Substitutions in a nanobody directed against a DUF503 protein

The target was a DUF503 domain-containing protein from Chloroflexota.

Target sequence: MIIGALELDLYLPEVRSLKEKRSVLKSLLARLRNTFNVAAAEVDKQDVWQSAVIGVATVTNSTRHADQIMNNAIHWIEDNYPQLMIVNHTSEIIS

Starting nanobody, numbered sequentially rather than by an antibody scheme: EVQLVESGGRLVRTGGSLRLSCAASGRTSSIRFMGWFRQAPGKEREVVAAITWIDNKTWHADFVKGRFTISRDNAKNTVYLQMNSLKPEDTAVYYCAALVRLPTVGSPSSYWGQGTQVTVSS

Structure prediction before any mutation:
């Protein structure tokens, strides 16, 4: 059993309130879950209105497939949220 | 592979001005955003300002709005941070960063300079 785990440090420069951030993230996380076979959640910086840390996880039997899903999720975010900044990412394969 | 070299950090008095420079080299076509971050002792690193590489749209953090301005010289692959009305709380190491277009797992999503010290005295 292979788990791909991905954390993304995000900055949302056009968000002007905590309420607006939470609305954007709720939509982003729901769309990620609907588009990919992943779990997704905000995992840090819940009280910071222009920053967020989100986690994405997938379960598979192939390291290559886990990497594909994680890369596809990152690229999909950039394509659908052109003003959103991915400041950093960390990933781990857990087996 | 992007190399970033910051310059311009120094000691200035409260109310003073300073311009930081960041020269980018290497695969600069791989950049999506460039920006300035800062880290004061005992504090987390925070975004100060950013600029999109393709169309030069700028953004500034609320805590520097009206005082700092990010700009870019496309011909020199250089990004600047003009810092006016400096306060002691602006004292930090300032880092230039390049955020990669379409990053992939196992490769960096960002490249960083070594940092330049800005100290604002009362």
């Amino acid at each position: 059993m292979i788990i791909g785990a991905l954390e993304l440090d995000l900055y949302l420069p056009e968000v002007r309130s905590l309420k607006e951030k939470r609305s954007v993230l709720k939509s982003l996380l729901a769309r990620l879950r609907n588009t990919f076979n992943v779990a997704a959640a905000e995992v840090d910086k819940q009280d910071v209105w222009q920053s967020a840390v989100i986690g994405v996880a997938t379960v598979t039997n192939s390291t290559r497939h886990a990497d594909q899903i994680m890369n596809n999720a990152i690229h999909w975010i950039e394509d659908n949220y052109p003003q959103l900044m991915i400041v950093n990412h960390t990933s781990e394969i857990i087996s | 592979e992007v190399q970033l070299v910051e310059s311009g950090g120094r000691l200035v008095r409260t109310g003073g001005s300073l311009r930081l420079s960041c020269a980018a080299s290497g695969r600069t076509s791989s950049i999506r955003f460039m920006g300035w971050f800062r880290q004061a002792p005992g504090k987390e690193r925070e975004v100060v300002a950013a600029i999109t590489w393709i169309d030069n749209k700028t953004w500034h953090a609320d805590f520097v709005k009206g005082r700092f301005t990010i700009s870019r010289d496309n011909a020199k692959n250089t990004v600047y941070l003009q810092m006016n009305s400096l306060k002691p709380e602006d004292t930090a190491v300032y880092y230039c960063a390049a955020l990669v277009r379409l990053p992939t797992v196992g490769s960096p999503s960002s490249y960083w300079g070594q940092g330049t010290q800005v100290t604002v005295s009362s």

All structures and binding changes described here were predicted computationally, and none was measured.

1. The first candidate changed the nanobody from R to Y at position 32 (CDR1) and L to D at position 102 (CDR3). R32 had formed a salt bridge with target E78, while L102 lay against target H75 and E78. Predicted affinity fell sharply, and no reliable pose emerged. Removing a positive charge and adding a negative one near E78 may both have contributed.

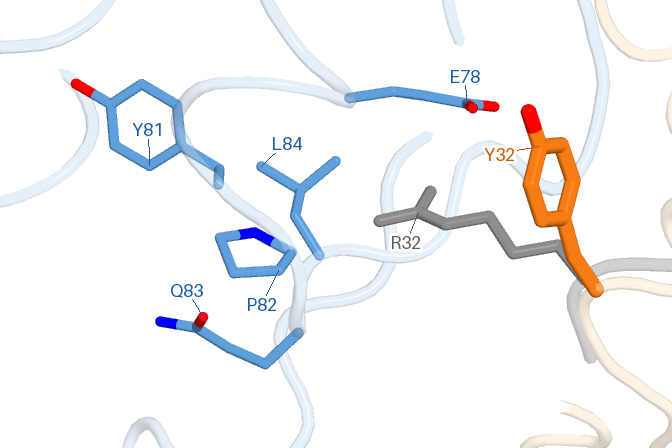
R to Y at position 32, overlaid near target E78 and Y81 to L84, with the old side chain gray, the new orange and the target blue. The close-ups each come from a single predicted structure, whose polar contacts are dashed; the text goes by what most predictions agree on, which may be fewer bonds.

2. V to I at position 100 accompanied V to I at position 105, both in CDR3. V100 had grazed target E78, and V105 touched target D67, M70 and S91. Predicted affinity was essentially unchanged, and the starting design remained the incumbent. I100 still grazed E78, while I105 met target M70, N71 and I74, apparently an even trade.

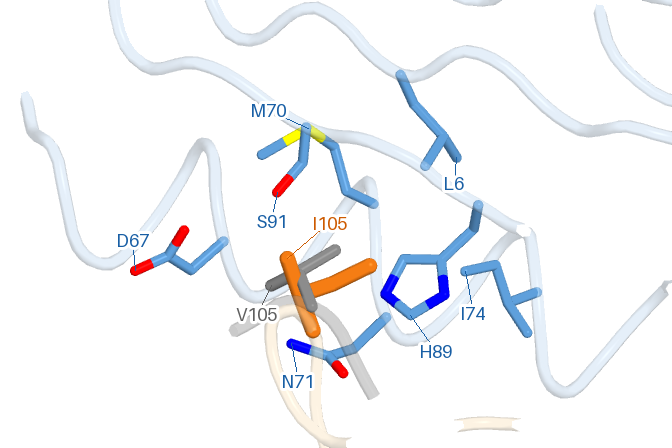
V to I at position 105, among target D67, M70, N71, I74 and S91.

3. This candidate paired P to S at position 103 with S to T at position 107. P103 had rested on target I74, and the S107 backbone hydrogen-bonded to target H89. The pair was predicted to weaken binding greatly and could not be placed reliably. Losing proline may have loosened CDR3, although neither substitution was tested alone.

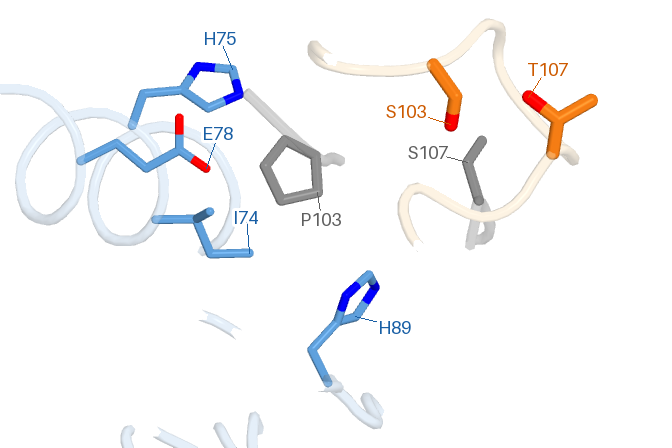
P to S at position 103 and S to T at position 107, overlaid near target I74, H75 and H89.

4. L to K at position 102 replaced the leucine lying against helical target residues H75 and E78. Predicted affinity fell. The nanobody adopted another pose, with K102 forming a salt bridge to target D79, which probably did not compensate for the lost nonpolar packing.

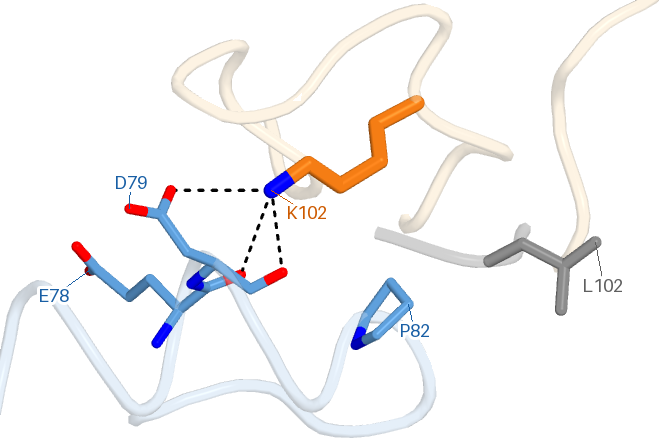
L to K at position 102, overlaid near target E78, D79 and P82.

5. T to S at position 104 removed a methyl group from a CDR3 residue touching target N71. Predicted affinity dropped steeply, leaving no dependable pose. Candidate 2 had lost that contact harmlessly, so threonine's branching may instead have supported the loop's shape.

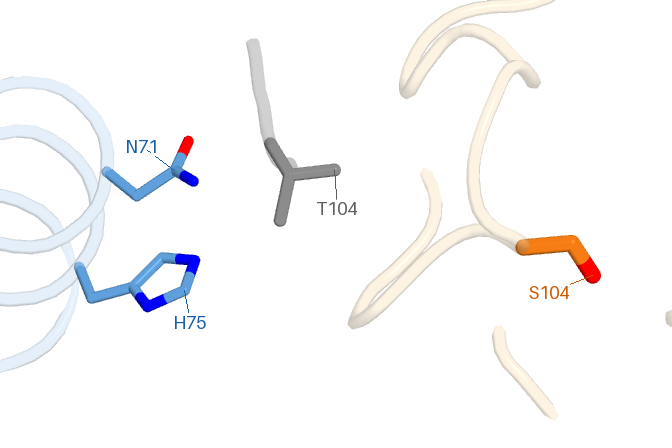
T to S at position 104, overlaid near target N71 and H75.

6. V to L at position 100 came with S to P at position 109, also in CDR3. V100 had only brushed target E78, whereas S109 touched target N88 and hydrogen-bonded to target H89. Binding was predicted to weaken severely, and the placement was uncertain. Proline, lacking both a hydroxyl and an amide hydrogen, may have disrupted bonding to this target strand.

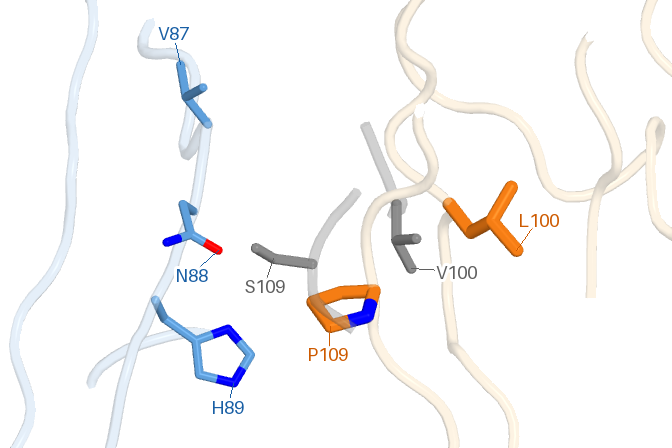
V to L at position 100 and S to P at position 109, overlaid near target V87 to H89.

7. S to R at position 107 enlarged a residue whose backbone bonded to target H89. A large fall in predicted affinity followed, without a credible pose. The backbone contact did not explain this, though the loop may have needed a small residue here.

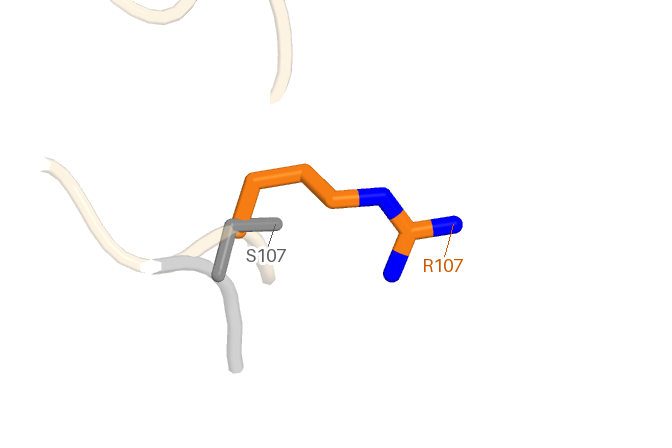
S to R at position 107, overlaid on the incumbent's pose.

8. P to R at position 103 was combined with S to P at position 109. P103 had contacted target I74 and H75, and S109 target N88 and H89. Predicted affinity fell heavily, and the pose was unresolved. The loop's hold on the helix, the strand or both may have been disturbed.

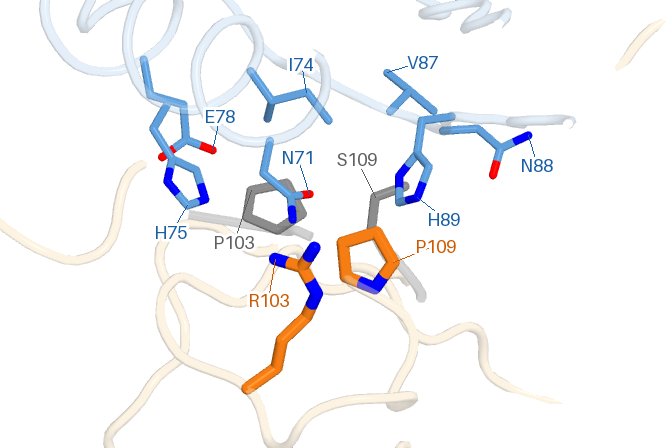
P to R at position 103 and S to P at position 109, overlaid near target I74, H75, N88 and H89.

9. L to H at position 102 substituted a polar ring for the side chain against target H75 and E78. This was predicted to weaken binding markedly. The pose changed and H102 made no persistent contact, consistent with a preference for an aliphatic residue.

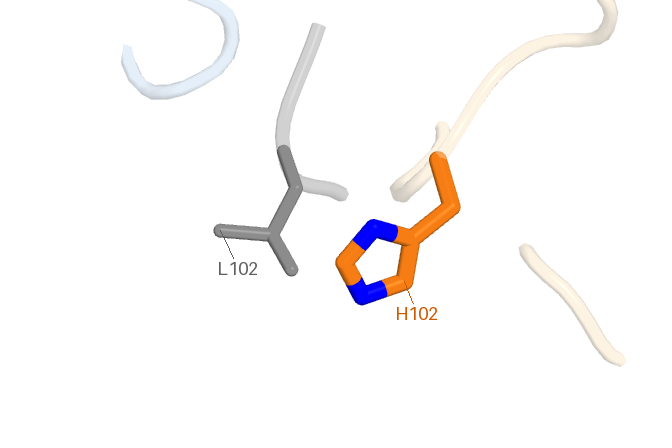
L to H at position 102, with the incumbent overlaid on the candidate's pose.

10. L to I at position 102 moved the branch point of the same side chain beside target H75 and E78. Predicted affinity rose substantially, and this candidate became the incumbent. I102 kept the backbone hydrogen bonds to those residues but now packed against target I74, I86 and H89. Its shape probably suited this largely nonpolar patch between helix and strand. Elsewhere, binder F33 gained contact with target Q83 and L84, while binder R32 lost its salt bridge.

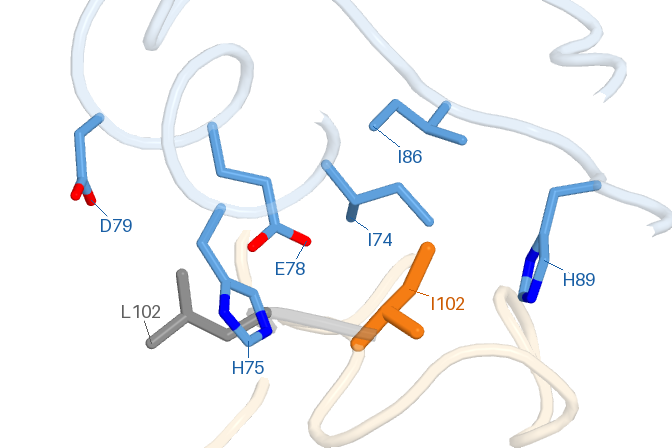
L to I at position 102, among target I74, H75, E78, I86 and H89.

11. With I102 retained, K to E at position 57 (CDR2) joined S to P at position 109. K57 had formed a salt bridge with target E14, and S109 bonded to target H89. Predicted affinity fell sharply, with no trustworthy pose. Charge repulsion was a possible cause, but every candidate containing P109 had fared similarly.

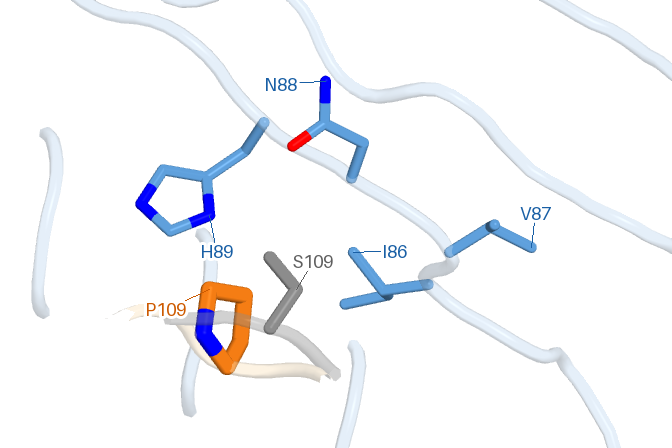
S to P at position 109, overlaid near target I86 to H89.

12. In CDR2, T to R at position 52 accompanied W to L at position 59. T52 had made no stable contact, while W59 touched target P13, E14 and Q83. The pair was predicted to strengthen binding and was carried into a new incumbent. R52 lay against target P82 and hydrogen-bonded to its backbone, L59 still met P13 and E14, and binder framework residue F37 gained target Y11, M85 and V87. Arginine's reach plausibly helped, although this candidate did not separate the substitutions.

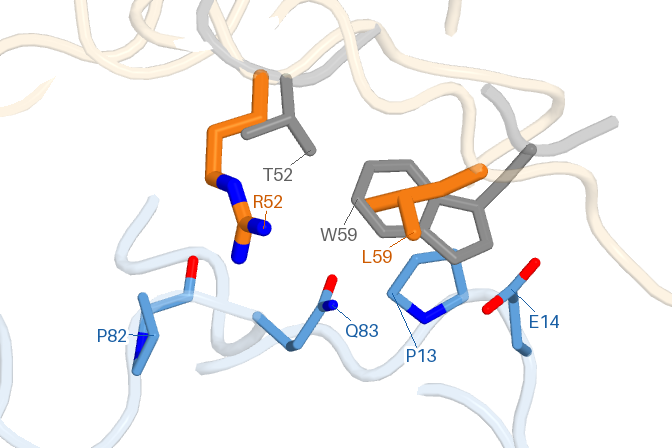
T to R at position 52 and W to L at position 59, with target P13, E14, P82 and Q83.

13. R to W at position 52 replaced the arginine bonded to target P82. Predicted affinity declined. W52 rested on target Q83 instead, and binder F37 lost its contacts. A flexible hydrogen-bond donor seemed to suit this target loop better than a bulky ring.

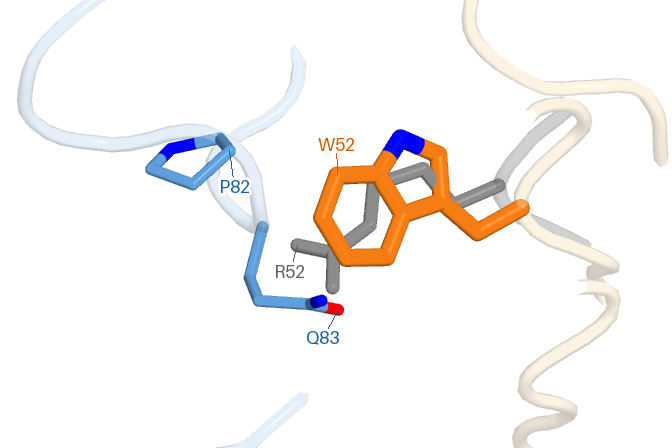
R to W at position 52, beside target P82 and Q83.

14. F to D at position 33 (CDR1) was paired with K to T at position 57. F33 had covered target Q83, L84 and M85, while K57 now only skimmed Q83. Binding was predicted to weaken. Neither new residue held a lasting contact, and the lost aromatic packing was the likelier cause.

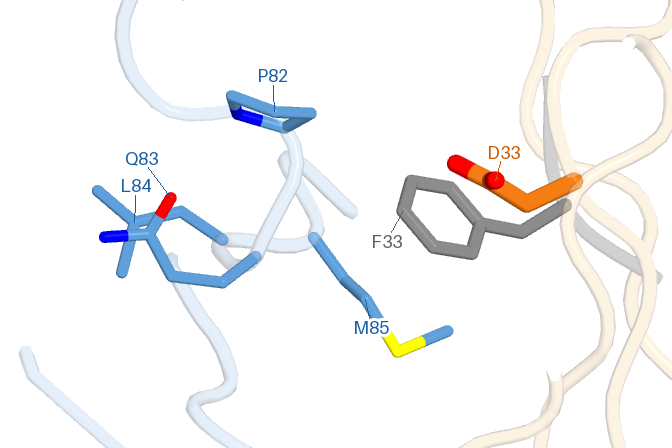
F to D at position 33, beside target P82 to M85.

15. R to L at position 101 altered a CDR3 residue in marginal contact with target H75 and E78. Predicted affinity fell greatly, and no convincing pose was found. Such slight contacts did not account for the loss; arginine may have supported the loop or complemented the nearby negative charge.

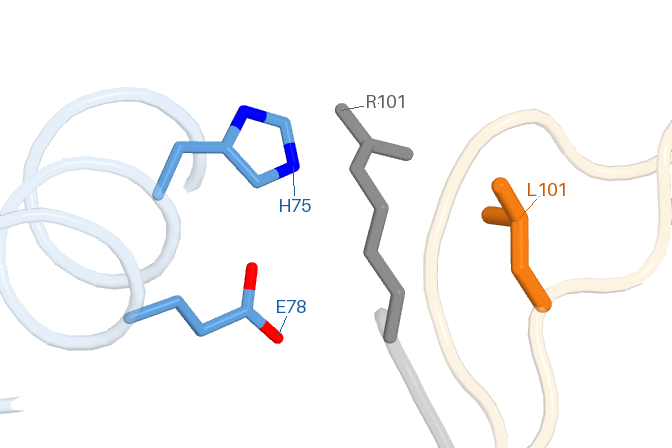
R to L at position 101, overlaid near target H75 and E78.

16. K to G at position 57 came with L to Y at position 99 (CDR3). K57 had grazed target Q83, and L99 rested on target M85 and V87. The combination lowered predicted affinity. Y99 kept the same partners, G57 had none, and binder F37 lost its packing. Tyrosine's bulk or glycine's flexibility could have been responsible.

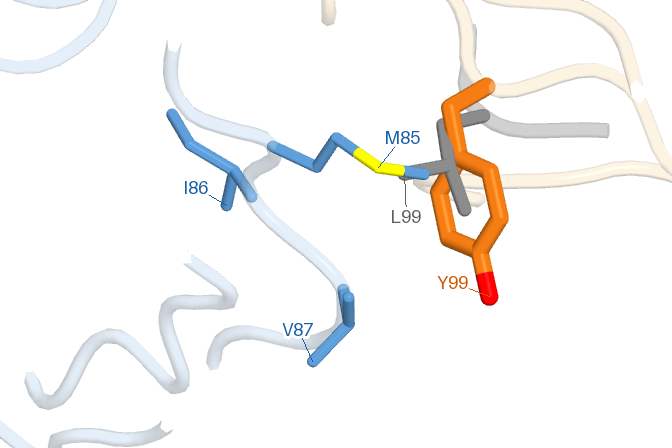
L to Y at position 99, beside target M85 to V87.

17. This candidate combined F to S at position 33 with V to Y at position 105. F33 had contacted target Q83 to M85, and V105 target M70 and N71. Predicted binding was much weaker. In an altered pose, S33 had no consistent partner and Y105 scarcely reached target T63 and D67. Serine was perhaps too small for its site, or tyrosine too large for its own.

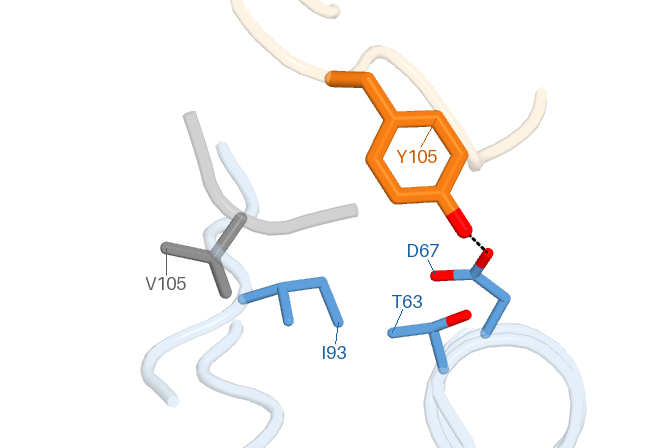
V to Y at position 105, overlaid near target T63, D67 and I93.

18. L to W at position 59 accompanied P to A at position 103. L59 had touched target P13 and E14, and the P103 backbone bonded to target H75. Predicted affinity held roughly level, so the incumbent stayed. W59 met P13, A103 brushed H75, and binder K57 regained its salt bridge to E14, possibly offsetting losses. Binder F37 again lost its contacts, suggesting that their absence alone did not explain candidates 13 and 16.

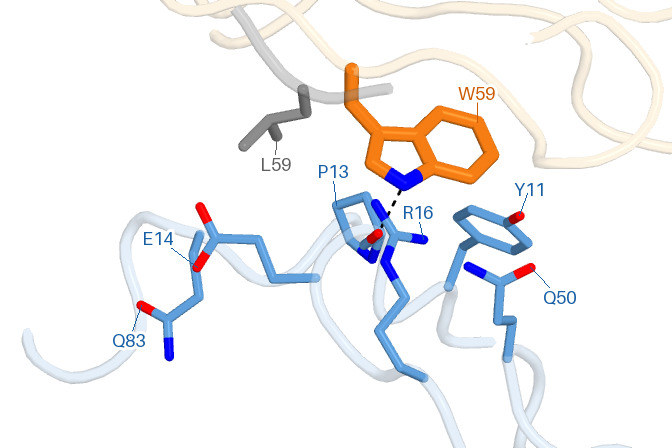
L to W at position 59, near target Y11, P13 and E14.

The best design was candidate 12, carrying R52, L59 and I102, with predicted affinity far above that of the starting nanobody.

Final sequence: EVQLVESGGRLVRTGGSLRLSCAASGRTSSIRFMGWFRQAPGKEREVVAAIRWIDNKTLHADFVKGRFTISRDNAKNTVYLQMNSLKPEDTAVYYCAALVRIPTVGSPSSYWGQGTQVTVSS

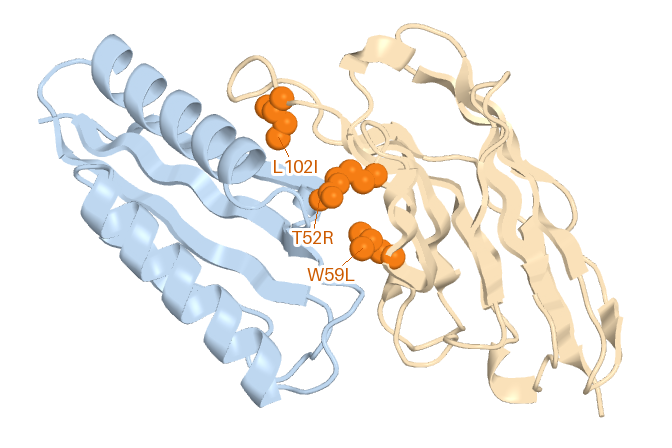
The final complex, with the target pale blue, the nanobody pale orange and the substituted side chains as orange spheres.

Overall, the predictions favored a CDR3 spanning the target's helix and strand. Binder I102, against target I74 and H89, had the clearest support, outperforming leucine, lysine and histidine. The preferred loop also placed a compact aliphatic residue at 105 against target M70, leucine at 99 against target M85 and V87, and a hydrogen-bonding serine at 109 beside H89. Outside CDR3, they favored aromatic F33 over target Q83 to M85 and R52 reaching the backbone of target P82, while binder position 59 appeared to accept leucine or tryptophan. They also favored keeping binder R101, T104 and S107 despite their sparse contacts. On the less certain evidence of paired substitutions, they argued against proline at 109, small polar residues at 33, serine or arginine at 103, and tyrosine at 99 or 105.